Reading a Nanobody Interface on a WD40 Repeat Protein

The target is a WD40 repeat domain-containing protein from the bacterium Phaeodactylibacter, and the chain used here may be only one domain of it. WD40 repeats typically build propeller-shaped folds that serve as platforms for other proteins. Its sequence is:
Target: MPAYLLGGIEGNVVLVGADNKRTLLGQHQDIVVHVSFFKKDQFAISSSMDAVHKIWDLRTHQLAATIYLFSEDEGYVITTPDGRFDGNANGFEYILLHR

The site combines strands and loops. Leu6, Gly7, Gly8, Asn12, Val14, Arg22, Val33 and Leu69 lie in strands; Ile9, Glu10, Gln29, Asp30, Ile31, Val32, Met49, Ser71 and Glu72 lie in loops. It is therefore a largely greasy surface with acidic spots at Glu10 and Asp30 and a basic one at Arg22.

The binder is a nanobody, a single antibody domain that reaches its target mainly through three loops, CDR1 to CDR3. Residues are numbered sequentially along each chain, not by an antibody scheme. Structures and binding changes alike are a prediction model's estimates, not laboratory measurements. The starting design, the first incumbent, is:
Starting binder: QVKLEESGGGSVQAGGSLRLSCAASGHILSNYAMGWFRQVPGKEREGVARIISSDGRTWYADSVRDRFTISQDNAKNTVYLQMNSLKLEDTAIYYCTLFEFDPDYGLVLNIVWGQGTQVTVSS

This is the structural model for those sequences.
Amino acid sequence: MPAYLLGGIEGNVVLVGADNKRTLLGQHQDIVVHVSFFKKDQFAISSSMDAVHKIWDLRTHQLAATIYLFSEDEGYVITTPDGRFDGNANGFEYILLHR
Amino acid sequence: QVKLEESGGGSVQAGGSLRLSCAASGHILSNYAMGWFRQVPGKEREGVARIISSDGRTWYADSVRDRFTISQDNAKNTVYLQMNSLKLEDTAIYYCTLFEFDPDYGLVLNIVWGQGTQVTVSS
Repeated sequence: MPAYLLGGIEGNVVLVGADNKRTLLGQHQDIVVHVSFFKKDQFAISSSMDAVHKIWDLRTHQLAATIYLFSEDEGYVITTPDGRFDGNANGFEYILLHR
Repeated sequence: QVKLEESGGGSVQAGGSLRLSCAASGHILSNYAMGWFRQVPGKEREGVARIISSDGRTWYADSVRDRFTISQDNAKNTVYLQMNSLKLEDTAIYYCTLFEFDPDYGLVLNIVWGQGTQVTVSS
């Protein structure tokens, strides 16, 4: 069986290896509704019902980035675990008022 | 195979109300959640509300909290979305969703999407 990803009702993101070994990559705040591999399976993205997306580095099994998307004005904020961030003006304003 | 039957959409003036319904039928796992996503054409689908069938726990997007209420009738595998104080920005296609998850680990095993119901809010 090739490796695959599972998302959980409680927000957990799990990598299942070809040997059926499960690795918890991390957790969202709500139901994971989409998971996929990208960049030659070096990375995964997971998407939660609350419009938060997380990017996982599958070589280290560590969080690489968190992406907050705000549908009303196409605002976004991207954070990394080391405290760096990027975004647009609408995303930063939304975070200050609502997140 | 699970089927979702949606109803209740339509047109309404701002400030008005609509009630969406979604009935699930077919072979449904005992552990599931139901809810709605919505999509404005050209934009990503966004979660609106969901309810976990076994314990009734709810979640709402911040944009609809206090205006929308999700509820369930477990005997009919049916969920309802009461949408009050509707705004122009609530105009979208609303998709009923059902999430089946495993009983031991809570992992989502299957996601079923409805065909979508248009909700149009006008001034």

The first round makes three mutations: lysine in place of Arg57 in CDR2, and methionine in place of Phe101 and glutamine in place of Leu107, both in CDR3. In the incumbent, Arg57 forms a salt bridge with target Glu10, Phe101 packs against target Ile9, and Leu107 rests on target Leu6. In terms of binding, the trio is predicted to be a step backward from the incumbent, which stays. None of the new side chains settles into a reliable modelled position. Glutamine is a polar replacement on a greasy contact, which may contribute, but the round cannot separate the three.

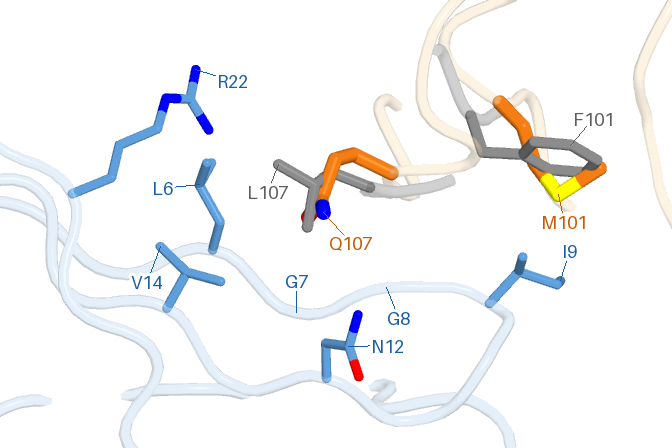
Glutamine in place of Leu107 and methionine in place of Phe101, near target Leu6, Ile9 and Arg22, with old side chains gray, new ones orange and target residues blue. In every panel, a dashed line is a polar contact in that particular model; a bond that most other predictions lack is treated as absent in the text.

The next round places asparagine in place of Arg50 in CDR2. Arg50 forms a salt bridge with target Asp30 and also packs on target Ile31 and Met49. In the asparagine variant, recognition of the target is predicted to be poorer than in the incumbent, so Arg50 is kept. The model gives no dependable placement for the new residue. The likely reason is charge: asparagine is neutral and cannot form a salt bridge with Asp30.

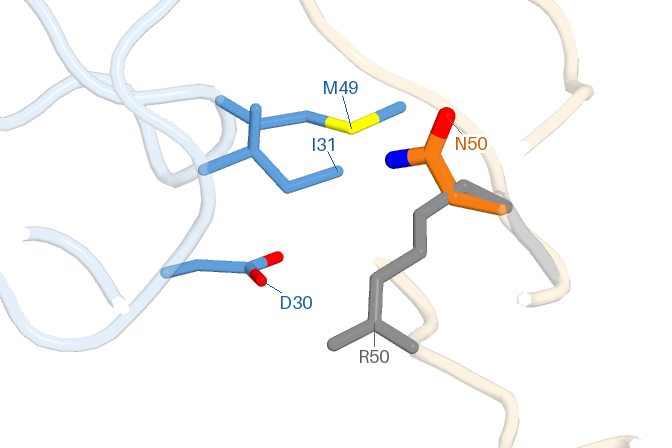
Asparagine in place of Arg50, laid onto the earlier design's pose, with target Asp30, Ile31 and Met49.

The following round puts tyrosine in place of Arg57, the CDR2 residue whose salt bridge reaches target Glu10. The mutation is predicted to render the binder less potent at binding the target, and the incumbent is unchanged. The tyrosine's position is left uncertain. Tyrosine brings an aromatic ring but no positive charge, so the loss probably reflects an acidic Glu10 left without its partner.

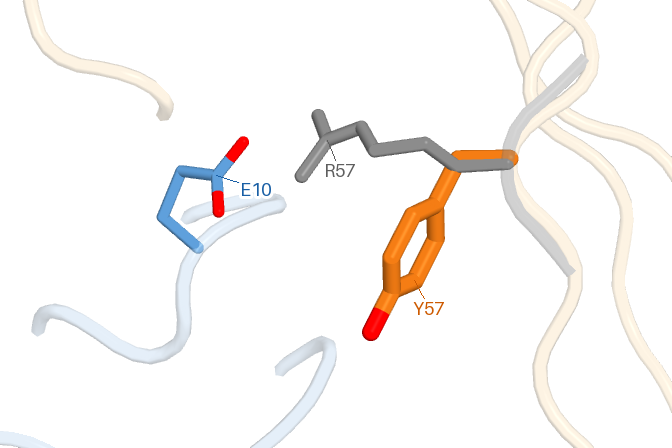
Tyrosine in place of Arg57, laid onto the earlier design's pose, with target Glu10.

Three mutations arrive together in the next round: glutamine in place of Ile52 in CDR2, and tryptophan in place of Phe99 and glutamine in place of Gly106 in CDR3. Ile52 makes only marginal contact with target Ile9. Phe99 packs on target Ile31 and Val33, while Gly106 pairs backbone to backbone with target Ile9 through a hydrogen bond. As a variant of the incumbent, the triple mutant is predicted to be a weaker binder of the target and is not carried forward. No replacement has a trustworthy modelled contact. All three side chains are larger or more polar than those they replace, which may fit poorly here, but no single one can be blamed.

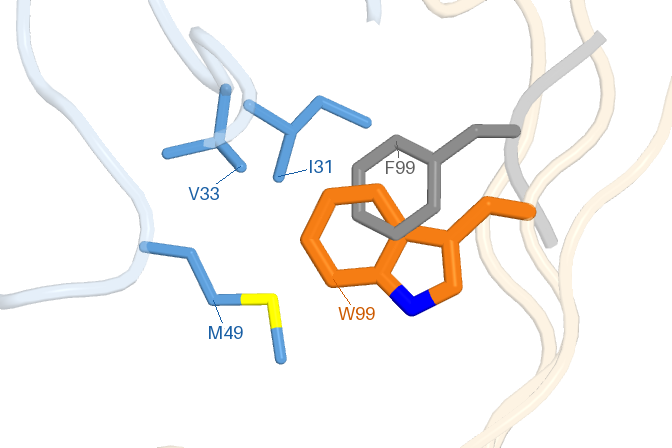
Tryptophan in place of Phe99, with target Ile31, Val33 and Met49.

CDR3 alone is altered next, with isoleucine in place of both Leu107 and Leu109 and alanine in place of Ile111. Leu107 packs on target Leu6, Leu109 has no steady contact with the target, and Ile111 packs on target Val33. In silico, the combination should lower affinity for the target, and the incumbent remains. The new side chains are not placed with any certainty. Alanine offers much less greasy surface to Val33 than isoleucine does, a plausible contributor, though the effects remain entangled.

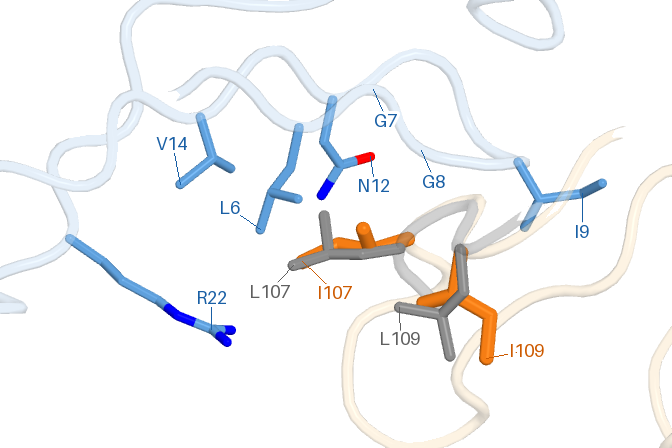
Isoleucine in place of Leu107 and of Leu109, near target Leu6, Val14 and Arg22.

In the next round, lysine takes the place of Tyr105 in CDR3, a residue that packs on target Arg22. Placed in the incumbent, the mutation is predicted to leave binding to the target about where it was, so the incumbent stands. The lysine now sits near Arg22, positive beside positive. That would ordinarily be unfavorable, and the contacts do not explain why so little changes; perhaps the tyrosine's packing was contributing little.

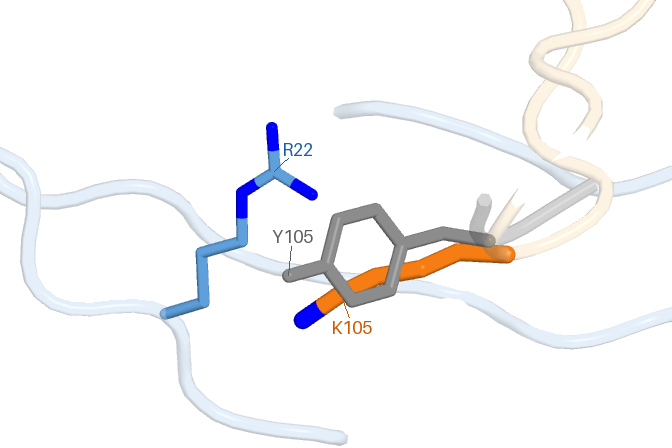
Lysine in place of Tyr105, with target Arg22.

Another CDR3 trio follows: valine in place of Phe99, leucine in place of Gly106 and serine in place of Val108. Phe99 packs on target Ile31 and Val33, and Gly106 shares a backbone hydrogen bond with target Ile9. Val108 has a similar backbone bond with target Gly7 and packs on Gly7 and Gly8. In terms of binding, this variant is predicted to be a step backward from the incumbent, which is retained. The model cannot fix the replacements' contacts. Valine and serine both offer less greasy surface than the residues they replace, which may matter, but the share of each mutation is unknown.

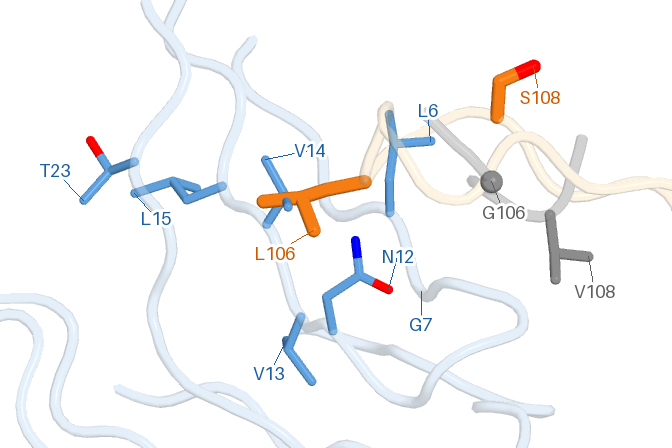
Leucine in place of Gly106 and serine in place of Val108, laid onto the earlier design's pose, near target Leu6, Gly7 and Asn12.

Arg57 returns in the next round, this time with phenylalanine in its place. The arginine's contact is again the salt bridge with target Glu10. In the phenylalanine variant, recognition of the target is predicted to be poorer than in the incumbent, and Arg57 stays. The new ring has no well-defined modelled position. As with tyrosine, an uncharged aromatic side chain cannot replace the charge pairing, which is the probable cause.

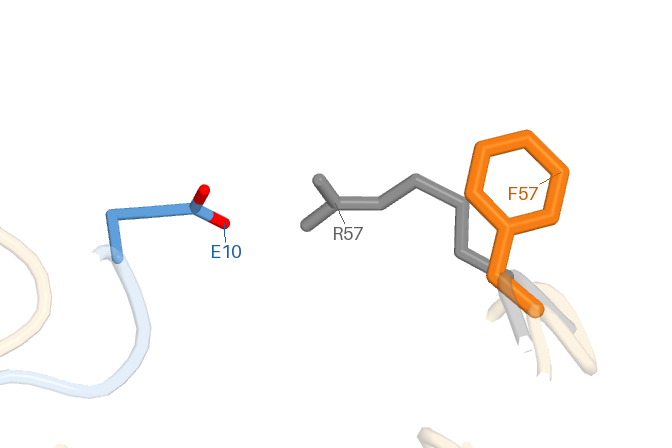
Phenylalanine in place of Arg57, with target Glu10.

CDR1 is sampled next, with leucine in place of Ala33, a small residue that just grazes target Ile31. The leucine is predicted to render the binder less potent at binding the target, and the alanine is kept. Where the new side chain goes is unclear. Leucine is greasy enough for this neighborhood but considerably larger than alanine, so crowding is a reasonable though unproven explanation.

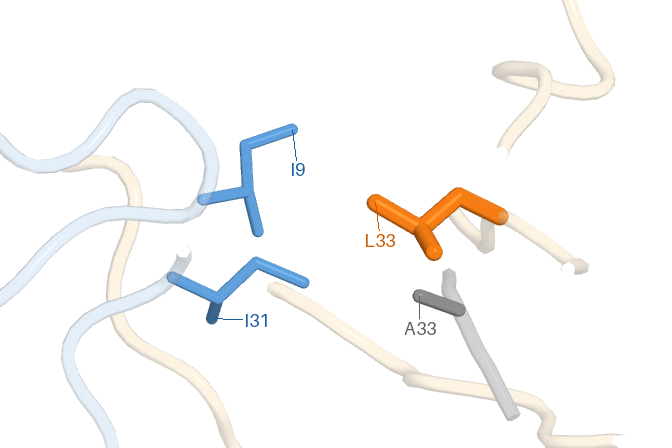
Leucine in place of Ala33, with target Ile9 and Ile31.

The next round sets alanine in place of Arg50, again removing the residue that bridges to target Asp30 and packs on target Ile31 and Met49. As a variant of the incumbent, the alanine mutant is predicted to be a weaker binder of the target, and it is set aside. The modelled interface around it is unreliable. Alanine has neither the charge for Asp30 nor the length of arginine, which probably accounts for the loss.

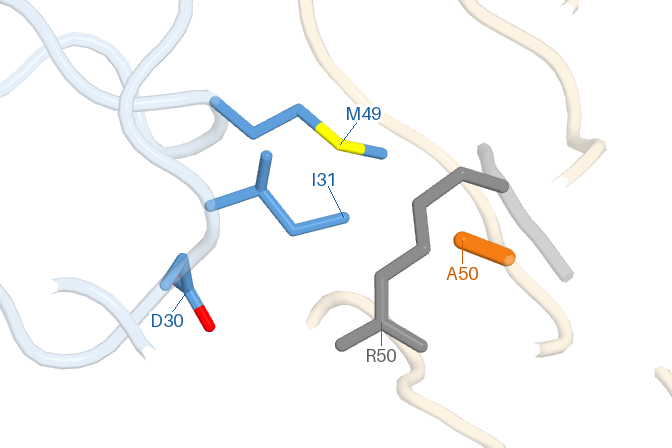
Alanine in place of Arg50, with target Asp30, Ile31 and Met49.

Three mutations come next: tyrosine in place of Ile52, serine in place of Gly106 and glutamine in place of Leu107. In the incumbent, Ile52 lightly brushes target Ile9, Gly106 holds its backbone hydrogen bond with that same Ile9, and Leu107 packs on target Leu6. In silico, the trio should lower affinity for the target, and the incumbent is unchanged. No new contact can be read with assurance. Glutamine is again a polar group opposite Leu6, a possible factor that this grouping cannot isolate.

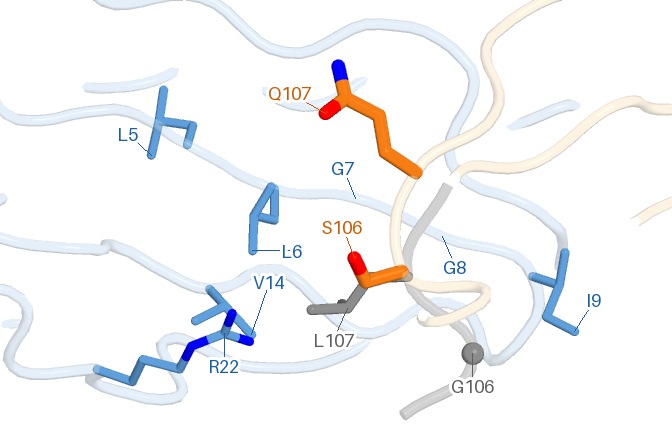
Glutamine in place of Leu107 and serine in place of Gly106, near target Leu6, Ile9 and Arg22.

A single CDR3 mutation follows, isoleucine in place of Val108. The valine shares a backbone hydrogen bond with target Gly7 and packs on target Gly7 and Gly8. Placed in the incumbent, isoleucine is predicted to shift binding to the target favorably, and this variant becomes the new incumbent. The backbone bond and both glycine contacts persist, and Ile108 now also packs on target Ile9, as does the binder's Ile52. Isoleucine is slightly larger than valine and equally greasy, so added nonpolar contact is the likely source of the gain.

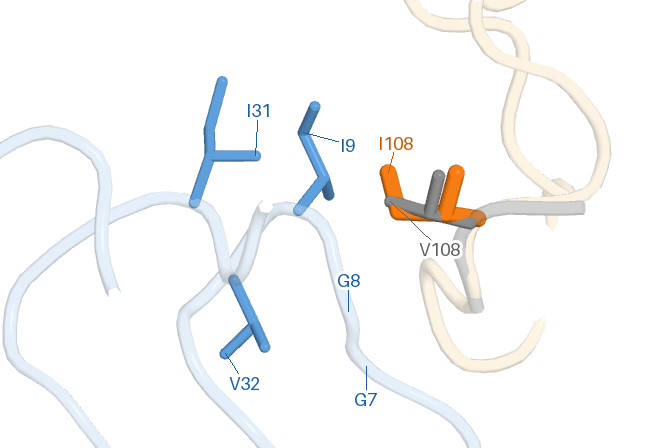
Isoleucine in place of Val108, with target Gly7, Gly8 and Ile9.

From this incumbent, the next round puts phenylalanine in place of Arg50, asparagine in place of Phe101 and tyrosine in place of Gly106. Arg50 bridges to target Asp30 and packs on Ile31 and Met49, Phe101 packs on target Ile9, and Gly106 keeps its backbone hydrogen bond with Ile9. In terms of binding, the variant is predicted to be a large step backward from the incumbent, which stays in place. The replacements have no settled contacts. Losing the positive charge opposite Asp30 probably hurts, but the other two mutations may share the blame.

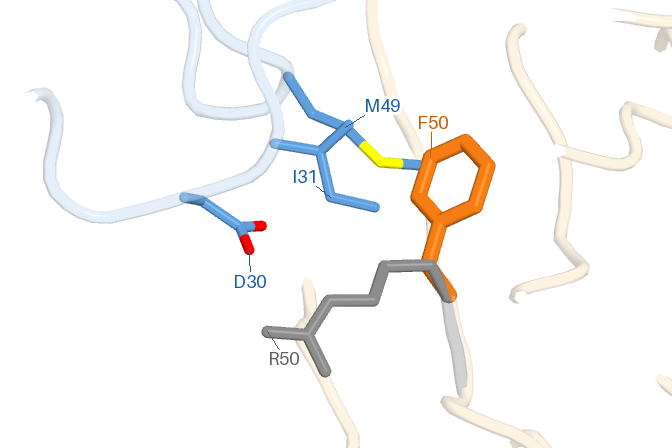
Phenylalanine in place of Arg50, laid onto the earlier design's pose, with target Asp30, Ile31 and Met49.

The next trio is glycine in place of Arg50, tyrosine in place of Trp59 in CDR2 and arginine in place of Tyr105. Arg50 has the contacts just described. Trp59 packs on target Met49 and Asp50, and the backbone of Tyr105 makes a hydrogen bond to target Asn12. In the triple variant, recognition of the target is predicted to be far poorer than in the incumbent, which is retained. The model offers no firm picture of the new side chains. Glycine has no side chain with which to meet Asp30, a likely part of the loss, though its share cannot be measured here.

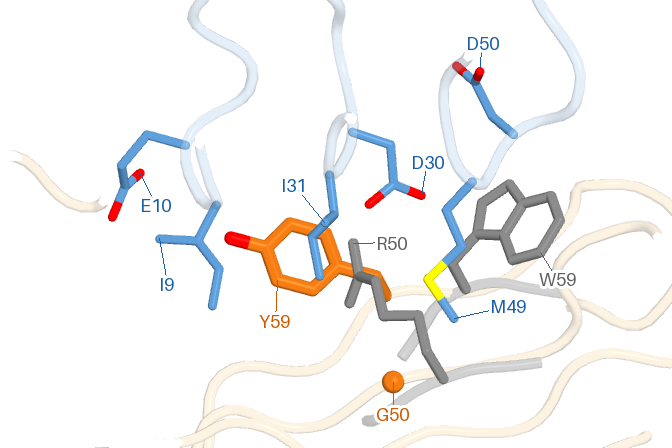
Tyrosine in place of Trp59 and glycine in place of Arg50, near target Asp30, Met49 and Asp50.

Lysine in place of Trp59, tyrosine in place of Phe101 and threonine in place of Gly106 make up the following round. Trp59 packs on target Met49 and Asp50, Phe101 on target Ile9, and Gly106 is joined to Ile9 by its backbone hydrogen bond. Together they are predicted to render the binder more potent at binding the target, and all three are carried forward in a new incumbent. The side chain of Lys59 forms a hydrogen bond to the backbone of target Gln29, and Tyr101 still packs on Ile9. Thr106 keeps the backbone bond, packs on target Ile9 and Glu10, and adds a hydrogen bond to target Asn12. Elsewhere, Phe99 gains packing on Ile9, Ile52 loses its own, and the binder's Glu89 no longer sits close to the like-charged target Glu72. The extra polar contacts may explain the gain, which belongs to the group rather than to any one member.

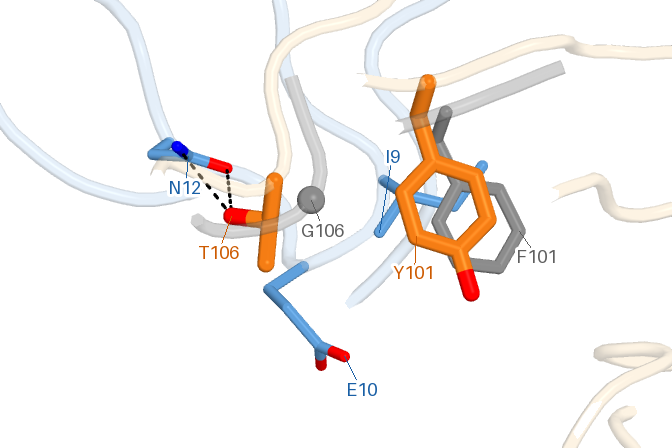
Threonine in place of Gly106 and tyrosine in place of Phe101, with target Ile9, Glu10 and Asn12.

The next round brings isoleucine in place of Arg50, tryptophan in place of Thr106 and leucine in place of Ile111. Arg50 holds its salt bridge and packing, Thr106 has the contacts just gained, and Ile111 packs on target Val33. As a variant of the incumbent, this one is predicted to be a far weaker binder of the target, and none of it is kept. The new contacts cannot be resolved. Isoleucine cannot pair with Asp30, and tryptophan is far bulkier than threonine; either could contribute, but the round does not distinguish them.

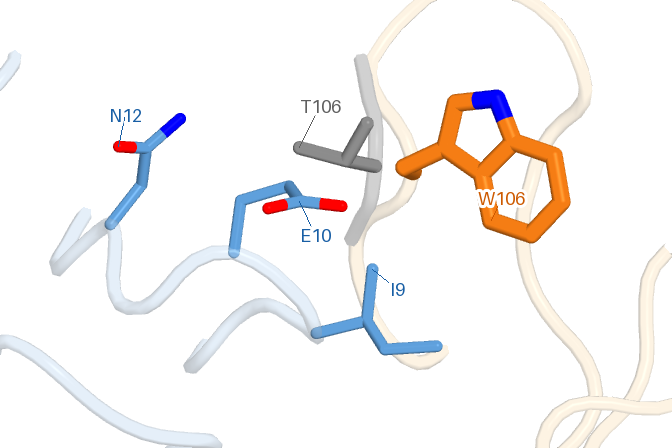
Tryptophan in place of Thr106, with target Ile9, Glu10 and Asn12.

Aspartate in place of Leu107 is the sole mutation of the next round. In the current incumbent, Leu107 packs on target Leu6 and Val14. In silico, the mutation should raise affinity for the target, and Asp107 enters the incumbent. It still packs on Leu6, and it gains a hydrogen bond to target Asn12 and a salt bridge with target Arg22. Tyr105 now packs on Arg22 but gives up its backbone hydrogen bond to Asn12. The negative charge facing Arg22 is the likeliest reason for the improvement.

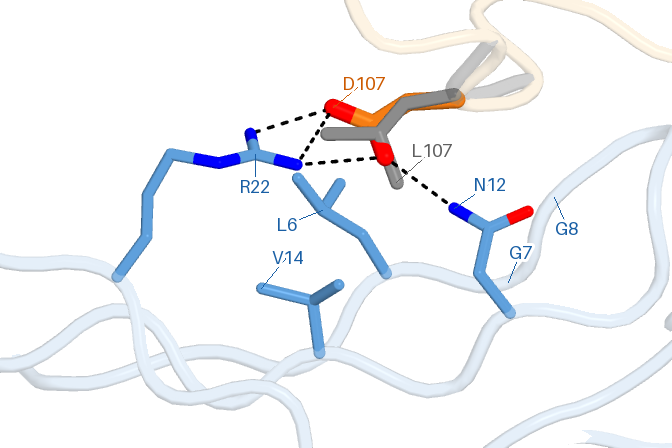
Aspartate in place of Leu107, with target Leu6, Asn12 and Arg22.

The last round restores valine in place of Ile108, which has a backbone hydrogen bond with target Gly7 and packs on Gly7, Gly8 and Ile9. Placed in the incumbent, valine is predicted to leave binding to the target about where it was, and Ile108 remains. Every listed contact is preserved, consistent with the small change. The advantage isoleucine showed earlier does not reappear in this altered surrounding, and the contacts do not say why.

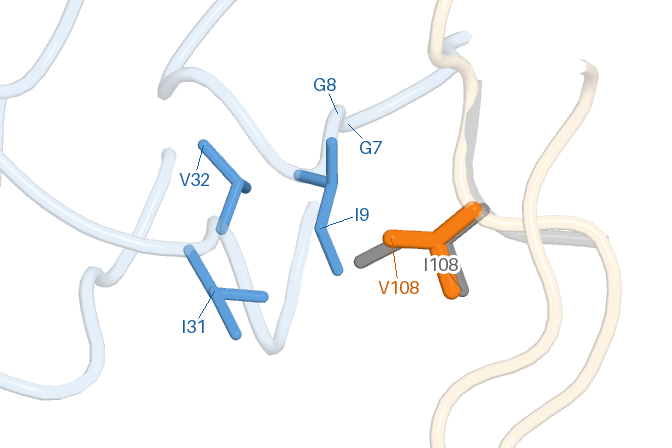
Valine in place of Ile108, with target Gly7, Gly8 and Ile9.

The overall best design is therefore the incumbent that took up Asp107. It differs from the start by Lys59, Tyr101, Thr106, Asp107 and Ile108, and it is predicted to bind far better than the start.
Final binder: QVKLEESGGGSVQAGGSLRLSCAASGHILSNYAMGWFRQVPGKEREGVARIISSDGRTKYADSVRDRFTISQDNAKNTVYLQMNSLKLEDTAIYYCTLFEYDPDYTDILNIVWGQGTQVTVSS

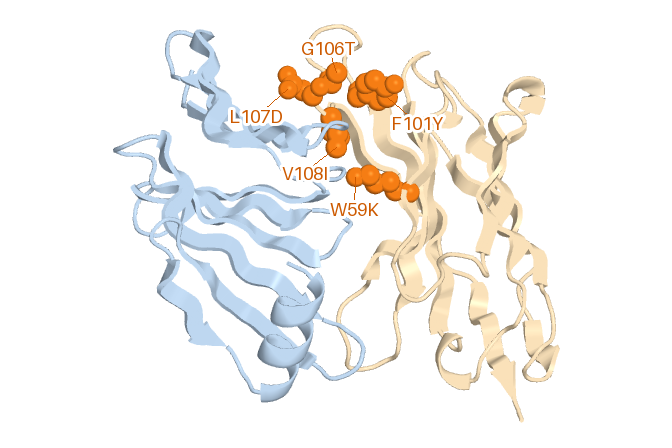
The whole final complex, with the target pale blue, the binder pale orange and the side chains that differ from the start shown as orange spheres.

What does this target want from a binder? The predictions most consistently favor arginine at position 50, where a positive charge meets target Asp30 and the side chain also packs on Ile31 and Met49. Asparagine and alanine each lose on their own, and every group that replaces this arginine loses heavily. Arginine is also favored at 57, opposite target Glu10. Tyrosine and phenylalanine lose there singly, while lysine was tried only within a losing group and remains an open question.

In CDR3, position 107 favors aspartate, whose charge suits target Arg22 while the residue keeps contact with Leu6. Position 108 favors a greasy, branched side chain against Gly7, Gly8 and Ile9; isoleucine beats valine in the starting design but is level with it in the final one. Threonine at 106, tyrosine at 101 and lysine at 59 are favored as a set, with their separate worth unknown. Other replacements for Gly106, and tryptophan for Thr106, appear only in losing groups.

Phe99 and Ile111 supply greasy contact with target Val33, and Phe99 also covers Ile9 and Ile31. Their replacements lose, but always in company, so keeping them is prudent rather than proven. Ala33 is best left small, since leucine loses there alone. Position 105 tolerates lysine in the starting design, which makes it a less demanding site, although arginine there belongs to a heavily losing group. The predictions thus advise against stripping the positive charges that face Asp30 and Glu10, and they give reason for caution about bulky side chains at 33 and 106.